User: The target is a bacterial universal stress protein: MKKISRILYATDFSESSAPAAEYALTLAQLAGADIHVLHVIGELEDKRRGRIPPEAFELFEKEIEVHVVKEMDQFCRQHLRDEVRYTTETTIGKPFQVILATARSQNADLIVMGTHGRTGIEHVLMGSTAERVVRRSPIPVLTVPCHDGK

The starting minibinder is: DEEDLEGLSKIQLIILAFNNLMKILNPEMKMEDFLELFLEFAKFVKSISKGSGSTSKSFKSIEKVYKKVMKTLNKKDKKYLKKFLKFLKKILQ

Here is the predicted structure of the unmutated complex.
């Protein structure tokens, strides 16, 4: 029998992430599992980075990370509440690569994430991050739509 | 483009603003002017956690430097810098 003890929940803090958070919470409660909440800060433009003094770029990165930590706390309080044991992580990088690497390092048994839920993408059933994670993940991936269950 | 930015988080708007700002950093760009604008942008990001009054004050500082830099840009780069300010304005709201 497969046991789910640790769920990786990947979020971009959007409202379209909320349905996935509710499923992660439900599955964690049913399985007695912990949740590791991951937010990947998308890649910053780096082609011209070498022209900027390193300390100026590091200052910007520090300030964005401080803000992301606060937003993570607010998001988790709102959507996971005190109903599950969870840990949090924020990382800069390519979303699909970080998600897969974190699933490995955290010994996750299941990845939960939202699909790309932008308006006007009905002919795109799944965002590129979710598609790449599903294709490459060695563990089950639950993708959750933001509207109408499609 | 005057696209609807509803649903974008402040983090997403900051990243969009950053990426547009970086596009104006070409070989002809005066580094002193670019760095002034970049550092004011970093101060703006810091101000978000301090409250709307601090954020508004920081935005006014960005606008002053923005107007100076805008005068020196070609048409393509002016487009990028306008987008940069548009995303920051959305955060202010």
């Amino acid at each position: 029998m497969k046991k789910i003890s640790r769920i990786l929940y990947a979020t971009d803090f959007s409202e379209s992430s909320a349905p996935a958070a509710e499923y992660a919470l439900t599955l964690a409660q049913l399985a007695g599992a912990d949740i590791h909440v991951l937010h990947v800060i998308g890649e910053l433009e780096d082609k011209r980075r070498g022209r900027i003094p390193p300390e100026a770029f590091e200052l910007f990165e520090k300030e964005i990370e401080v803000h992301v930590v606060k937003e993570m706390d607010q998001f988790c309080r709102q959507h996971l509440r005190d109903e599950v044991r969870y840990t949090t992580e924020t990382t800069i990088g390519k979303p699909f690569q970080v998600i897969l690497a974190t699933a490995r390092s955290q010994n996750a048994d299941l990845i939960v994430m939202g699909t790309h839920g932008r308006t006007g993408i009905e002919h795109v059933l799944m965002g590129s991050t979710a598609e790449r994670v599903v294709r490459r993940s060695p563990i089950p991936v639950l993708t959750v739509p933001c509207h109408d269950g499609k | 483009d005057e696209e609807d930015l509803e649903g974008l988080s402040k983090i997403q708007l900051i990243i969009l603003a950053f990426n547009n700002l970086m596009k104006i950093l070409n070989p002809e760009m005066k580094m002193e002017d670019f760095l002034e604008l970049f550092l004011e942008f970093a101060k703006f990001v810091k101000s978000i956690s301090k409250g709307s009054g601090s954020t508004s004050k920081s935005f006014k500082s960005i606008e002053k430097v923005y107007k100076k830099v805008m005068k020196t840009l070609n048409k393509k780069d002016k487009k990028y810098l306008k987008k940069f300010l548009k995303f920051l304005k959305k955060i202010l709201q």

Advisor: All structures and binding effects here come from modeling and have not been tested experimentally.

User: The first step makes binder substitutions E28→K and A42→I. Loop residue E28 has no steady target contact, while A42 in helix 2 rests against target L59. Would predicted binding change?

Advisor: Yes, it is predicted to strengthen, and this becomes the working design. I42 reaches target F60 as well as L59, though binder L25 loses target I52 and binder V45 loses F60. K28 makes no steady contact, so fuller hydrophobic packing by isoleucine is the likelier cause, but neither substitution is tried alone.

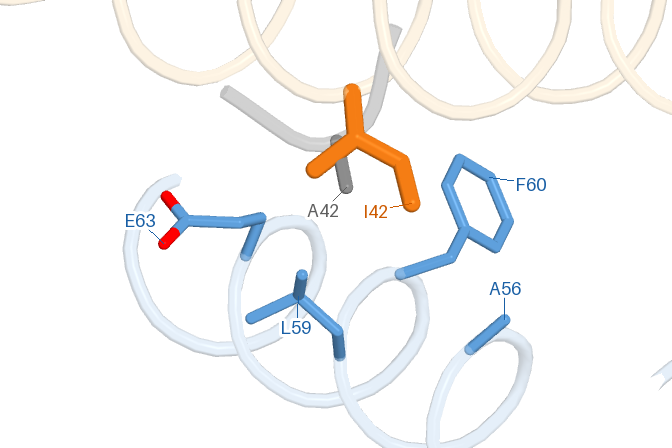
A42→I beside target A56, L59, F60 and E63, with the old side chain gray, the new one orange and target residues blue. Here and below, any dashes link polar atoms that lie close in one sampled model; the text goes by what most predictions agree on, which may be fewer bonds.

User: Evaluate I15→V with N19→L in helix 1. I15 touches target I41, L44 and I64, and N19 hydrogen-bonds to the backbone of target E43 and E45.

Advisor: The pair probably falls far short of the working design, with no reliable pose. Valine has less reach and leucine's side chain cannot hydrogen-bond, so either could contribute.

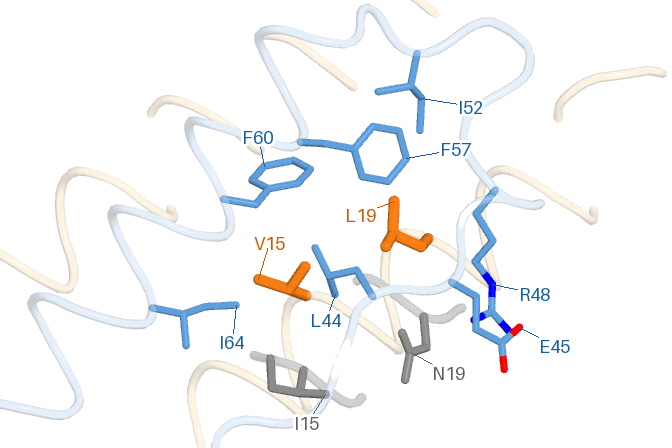
I15→V and N19→L near target L44, E45 and I64.

User: Do I11→L, I14→V and F18→W improve complementarity? Along helix 1, I11 meets target F13, I64, H67, V68 and E71; I14 meets F60 and I64; and F18 meets L44, E45, F57 and F60.

Advisor: No, predicted binding worsens sharply, and the complex is uncertain. All remain hydrophobic, which suggests that shape and size matter along this face.

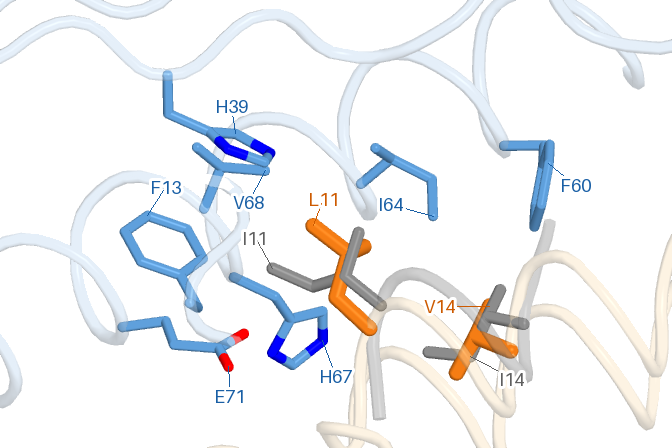
I11→L and I14→V near target F13, F60, I64, H67 and V68.

User: Is the K23→F, F87→L variant predicted to bind less well? K23 has a backbone hydrogen bond with target R48, and F87 in helix 4 has no steady target contact.

Advisor: No, it is predicted to bind about as well, and the working design stays. F23 keeps that bond and leans on target E45, while L87 stays off the interface. Binder L25 and P27 gain contacts, but binder F38 loses target F57, so the shifts may cancel.

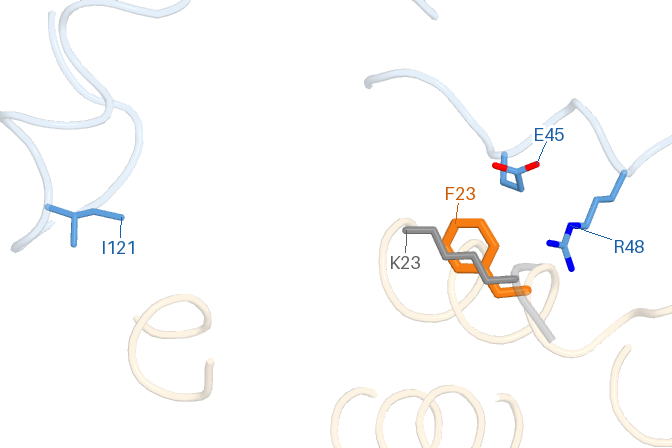
K23→F beside target E45, R48 and I121.

User: Would I14→Q with M22→K alter modeled binding? I14 covers target F60 and I64. M22, also in helix 1, lies against target E45 and R48, with a backbone hydrogen bond to R48.

Advisor: Yes, it is expected to be much weaker, with no dependable pose. Glutamine may suit that hydrophobic patch poorly, and lysine may be repelled by target R48.

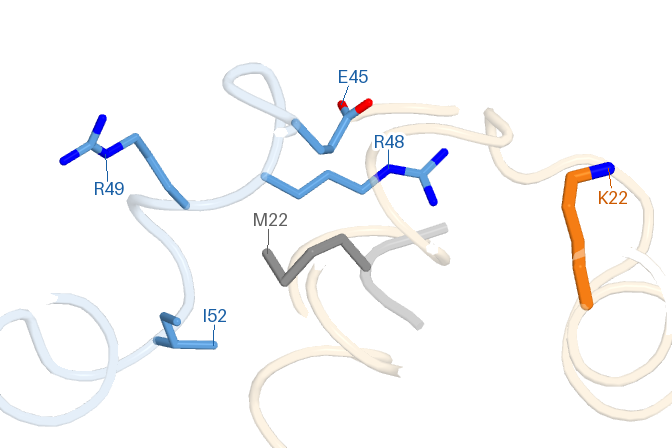
M22→K overlaid on the working design's pose, near target E45, R48, R49 and I52.

User: How do S9→I and V45→L compare with the working design? Loop residue S9 touches target F13. V45 in helix 2 touches target E63 and has a backbone hydrogen bond with H67.

Advisor: They probably do far worse, and the model cannot place the binder reliably. Both add bulk and could crowd the interface, but their effects cannot be separated here.

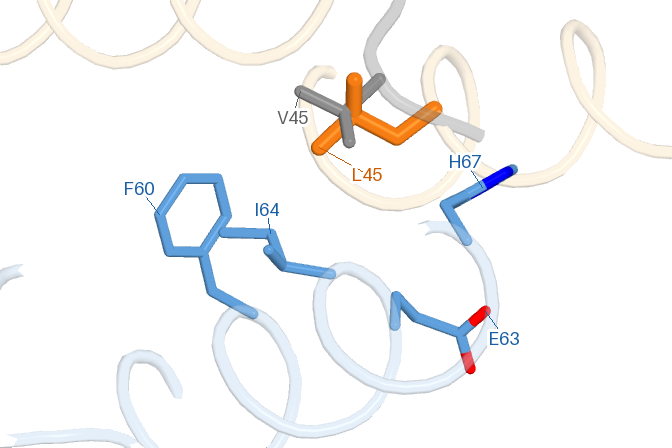
V45→L among target F60, E63, I64 and H67.

User: Do L8→R and F18→Y make a better fit? Loop residue L8 contacts target R118, and F18 sits against target L44, E45, F57 and F60.

Advisor: No, predicted binding is essentially unchanged, so neither is kept. Y18 preserves the ring's contacts and hydrogen-bonds to the backbone of target E45, while R8 has no steady partner. Tyrosine seems tolerated because it closely resembles phenylalanine, though any gain could be masked by the lost R118 contact.

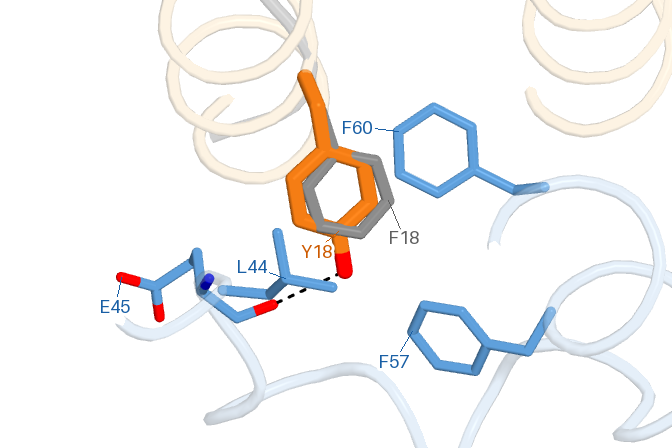
F18→Y beside target L44, E45, F57 and F60.

User: Is the binder expected to hold less well with L35→V and S49→R in helix 2? L35 rests on target P53, and S49 only grazes target H67 and K70.

Advisor: Yes, far less well by prediction, with no trustworthy pose. Valine may fall short of P53 and favors helices less than leucine, though the arginine could also be responsible.

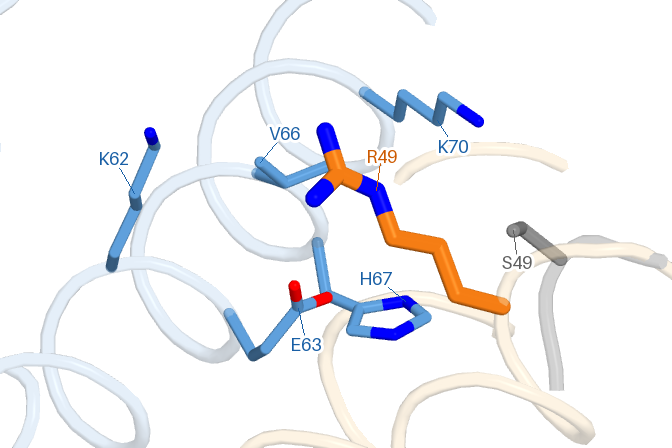
S49→R overlaid on the working design's pose, near target E63, V66, H67 and K70.

User: Would V45→L and S49→R together change computed binding? V45 contacts target E63 and H67, while S49 just brushes H67 and K70.

Advisor: Yes, stronger binding is predicted, and both enter the working design. L45 adds packing against target F60. R49 forms a salt bridge with target E63, lies along V66 and H67, and has a backbone hydrogen bond with K70. The longer side chains apparently suit this target helix, which offers both hydrophobic surface and negative charge. The earlier losses may therefore stem from S9→I and L35→V, unless L45 and R49 need each other.

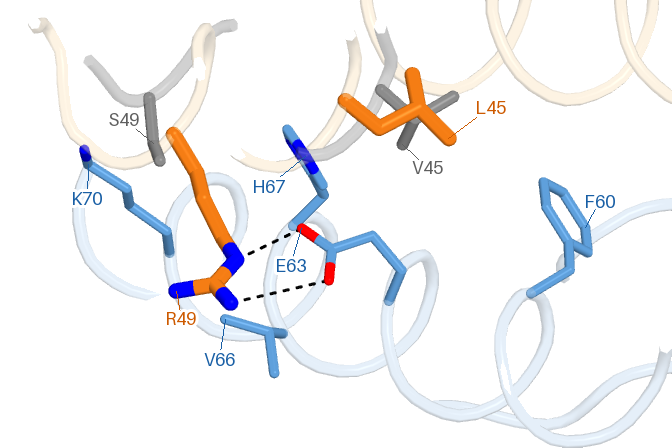
V45→L and S49→R against target F60, E63, V66, H67 and K70.

User: Evaluate F18→H with I48→Q. F18 now touches target L44, F57 and F60, and I48 in helix 2 touches target H67.

Advisor: This probably underperforms the working design by a wide margin, with no clear pose. Both make a hydrophobic contact more polar, and histidine's smaller ring may cover the target's phenylalanines less well.

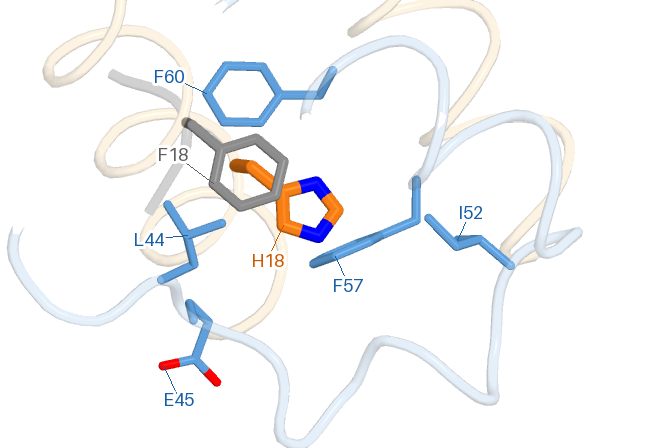
F18→H overlaid on the working design's pose, near target L44, F57 and F60.

User: Do I11→V, I15→Q and N19→D improve the fit? I11 contacts target F13, H67, V68 and E71; I15 contacts I41, L44 and I64; and N19 hydrogen-bonds to the E45 backbone.

Advisor: Yes, predicted binding improves, and all three join the working design. V11 keeps its neighbors and adds a backbone hydrogen bond with target E71, as does binder K10. Q15 retains target I64 and hydrogen-bonds to the G42 backbone, while D19 has no steady contact. Glutamine plausibly suits a spot where polar backbone borders hydrophobic surface, although no single substitution can be credited.

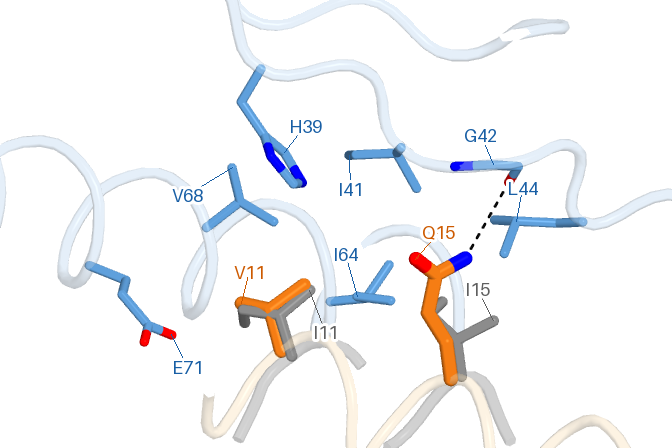
I11→V and I15→Q near target I41, G42, I64, V68 and E71.

User: Is the S9→H, M22→Y, F41→L variant predicted to bind less well? S9 hydrogen-bonds to the target D12 backbone and touches F13. M22 lies against target D46, R48 and R49, and F41 in helix 2 meets target F60.

Advisor: Yes, it is modeled to bind much less well, without a settled pose. Rings at binder positions 9 and 22 may be too bulky, and leucine gives up aromatic packing with F60.

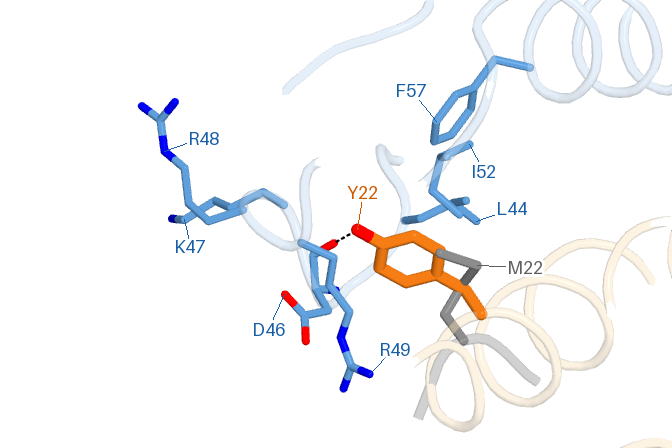
M22→Y beside target D46, R48, R49 and I52.

User: Would F38→N and R49→E make a difference? F38 in helix 2 nestles among target I52, A56, F57 and F60, and binder R49 forms the salt bridge with target E63.

Advisor: Yes, binding is predicted to weaken greatly, and no reliable complex emerges. Asparagine likely leaves the hydrophobic patch poorly covered, while glutamate would turn attraction to E63 into repulsion.

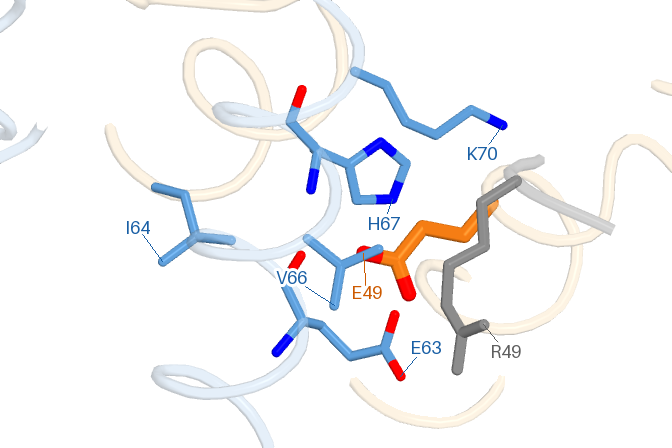
R49→E overlaid on the working design's pose, near target E63, V66, H67 and K70.

User: Assess E6→R with F41→K. Loop residue E6 skims target T119, and F41 leans on target F60.

Advisor: They probably fare far worse than the working design, leaving the pose uncertain. Since E6 contributes little contact, putting a charge against F60 is the likelier problem.

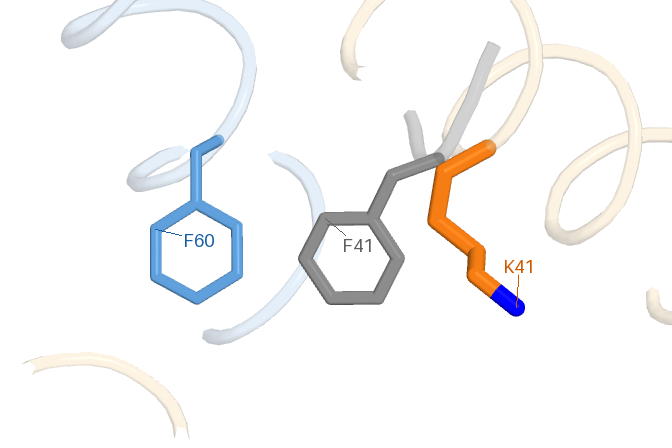
F41→K overlaid on the working design's pose, beside target F60.

User: Do D4→H, Q15→Y and F34→L improve complementarity? Loop residue D4 hardly reaches target T119, Q15 contacts target G42 and I64, and F34 in helix 2 covers target I52.

Advisor: No, computed binding is much poorer, with no convincing pose. Tyrosine may not fit where glutamine bonds to the backbone, and leucine may cover I52 less fully.

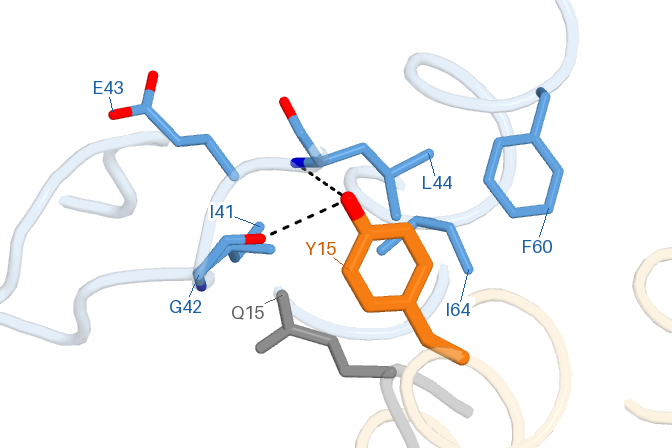
Q15→Y near target I41, G42, L44 and I64.

User: Is modeled binding weaker with D4→H and L5→V? Both loop residues only brush target T119.

Advisor: No, it is predicted to be about the same, and the working design stands. H4 still grazes T119, V5 has no steady contact, and binder L16 picks up target R118. These loop positions seem to matter little, which points to Q15→Y or F34→L for the preceding loss.

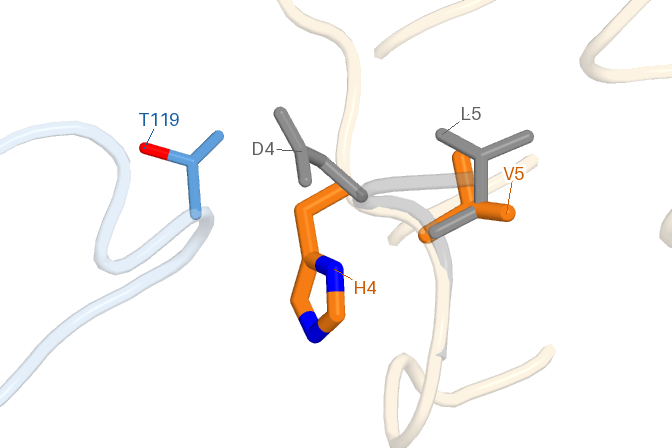
D4→H and L5→V near target T119.

User: Would F41→D and K46→I change predicted binding? In helix 2, F41 contacts target F60 and K46 contacts target E63.

Advisor: Yes, far weaker binding is expected, with no reliable pose. Aspartate puts a charge beside a hydrophobic ring, and isoleucine removes a positive charge near E63; either may hurt.

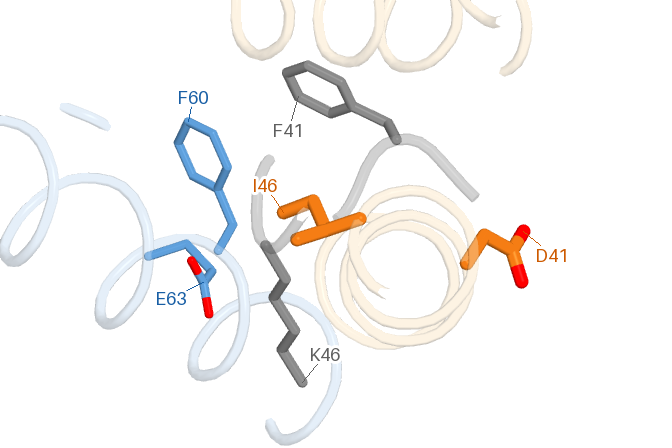
F41→D and K46→I overlaid on the working design's pose, near target F60 and E63.

User: Which design comes out best, and what does this target want?

Advisor: The best carries I11→V, I15→Q, N19→D, E28→K, A42→I, V45→L and S49→R. It has a confidently modeled interface and is predicted to bind far better than the start: DEEDLEGLSKVQLIQLAFDNLMKILNPKMKMEDFLELFLEFIKFLKSIRKGSGSTSKSFKSIEKVYKKVMKTLNKKDKKYLKKFLKFLKKILQ

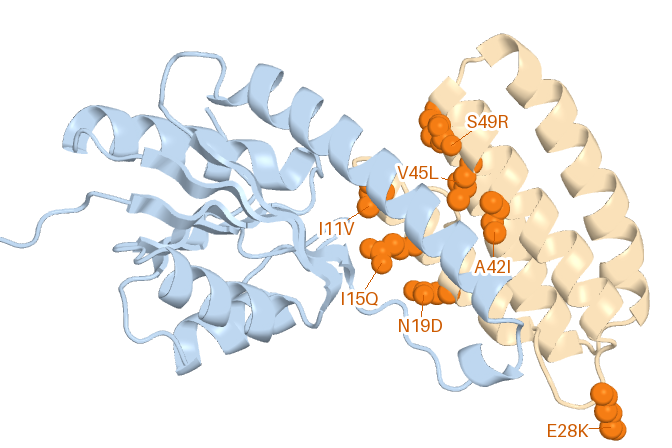
The final complex, target pale blue and binder pale orange, with side chains that differ from the start as orange spheres.

The predictions favor hydrophobic coverage of target F60 and its neighbors by binder I14, F18, F38, F41, I42 and L45, with F34 and L35 on target I52 and P53. Position 18 accepts tyrosine, but every variant replacing F41 fares badly, always alongside other substitutions.

Around that core, they favor a compact V11 against target V68, glutamine at 15 for the target G42 backbone, flexible M22 along target R48, and positive side chains at 46 and 49 near target E63. They disfavor polar or charged replacements in the core, negative charge at 49, and extra bulk at 9 or 22, though these lessons all rest on combined substitutions.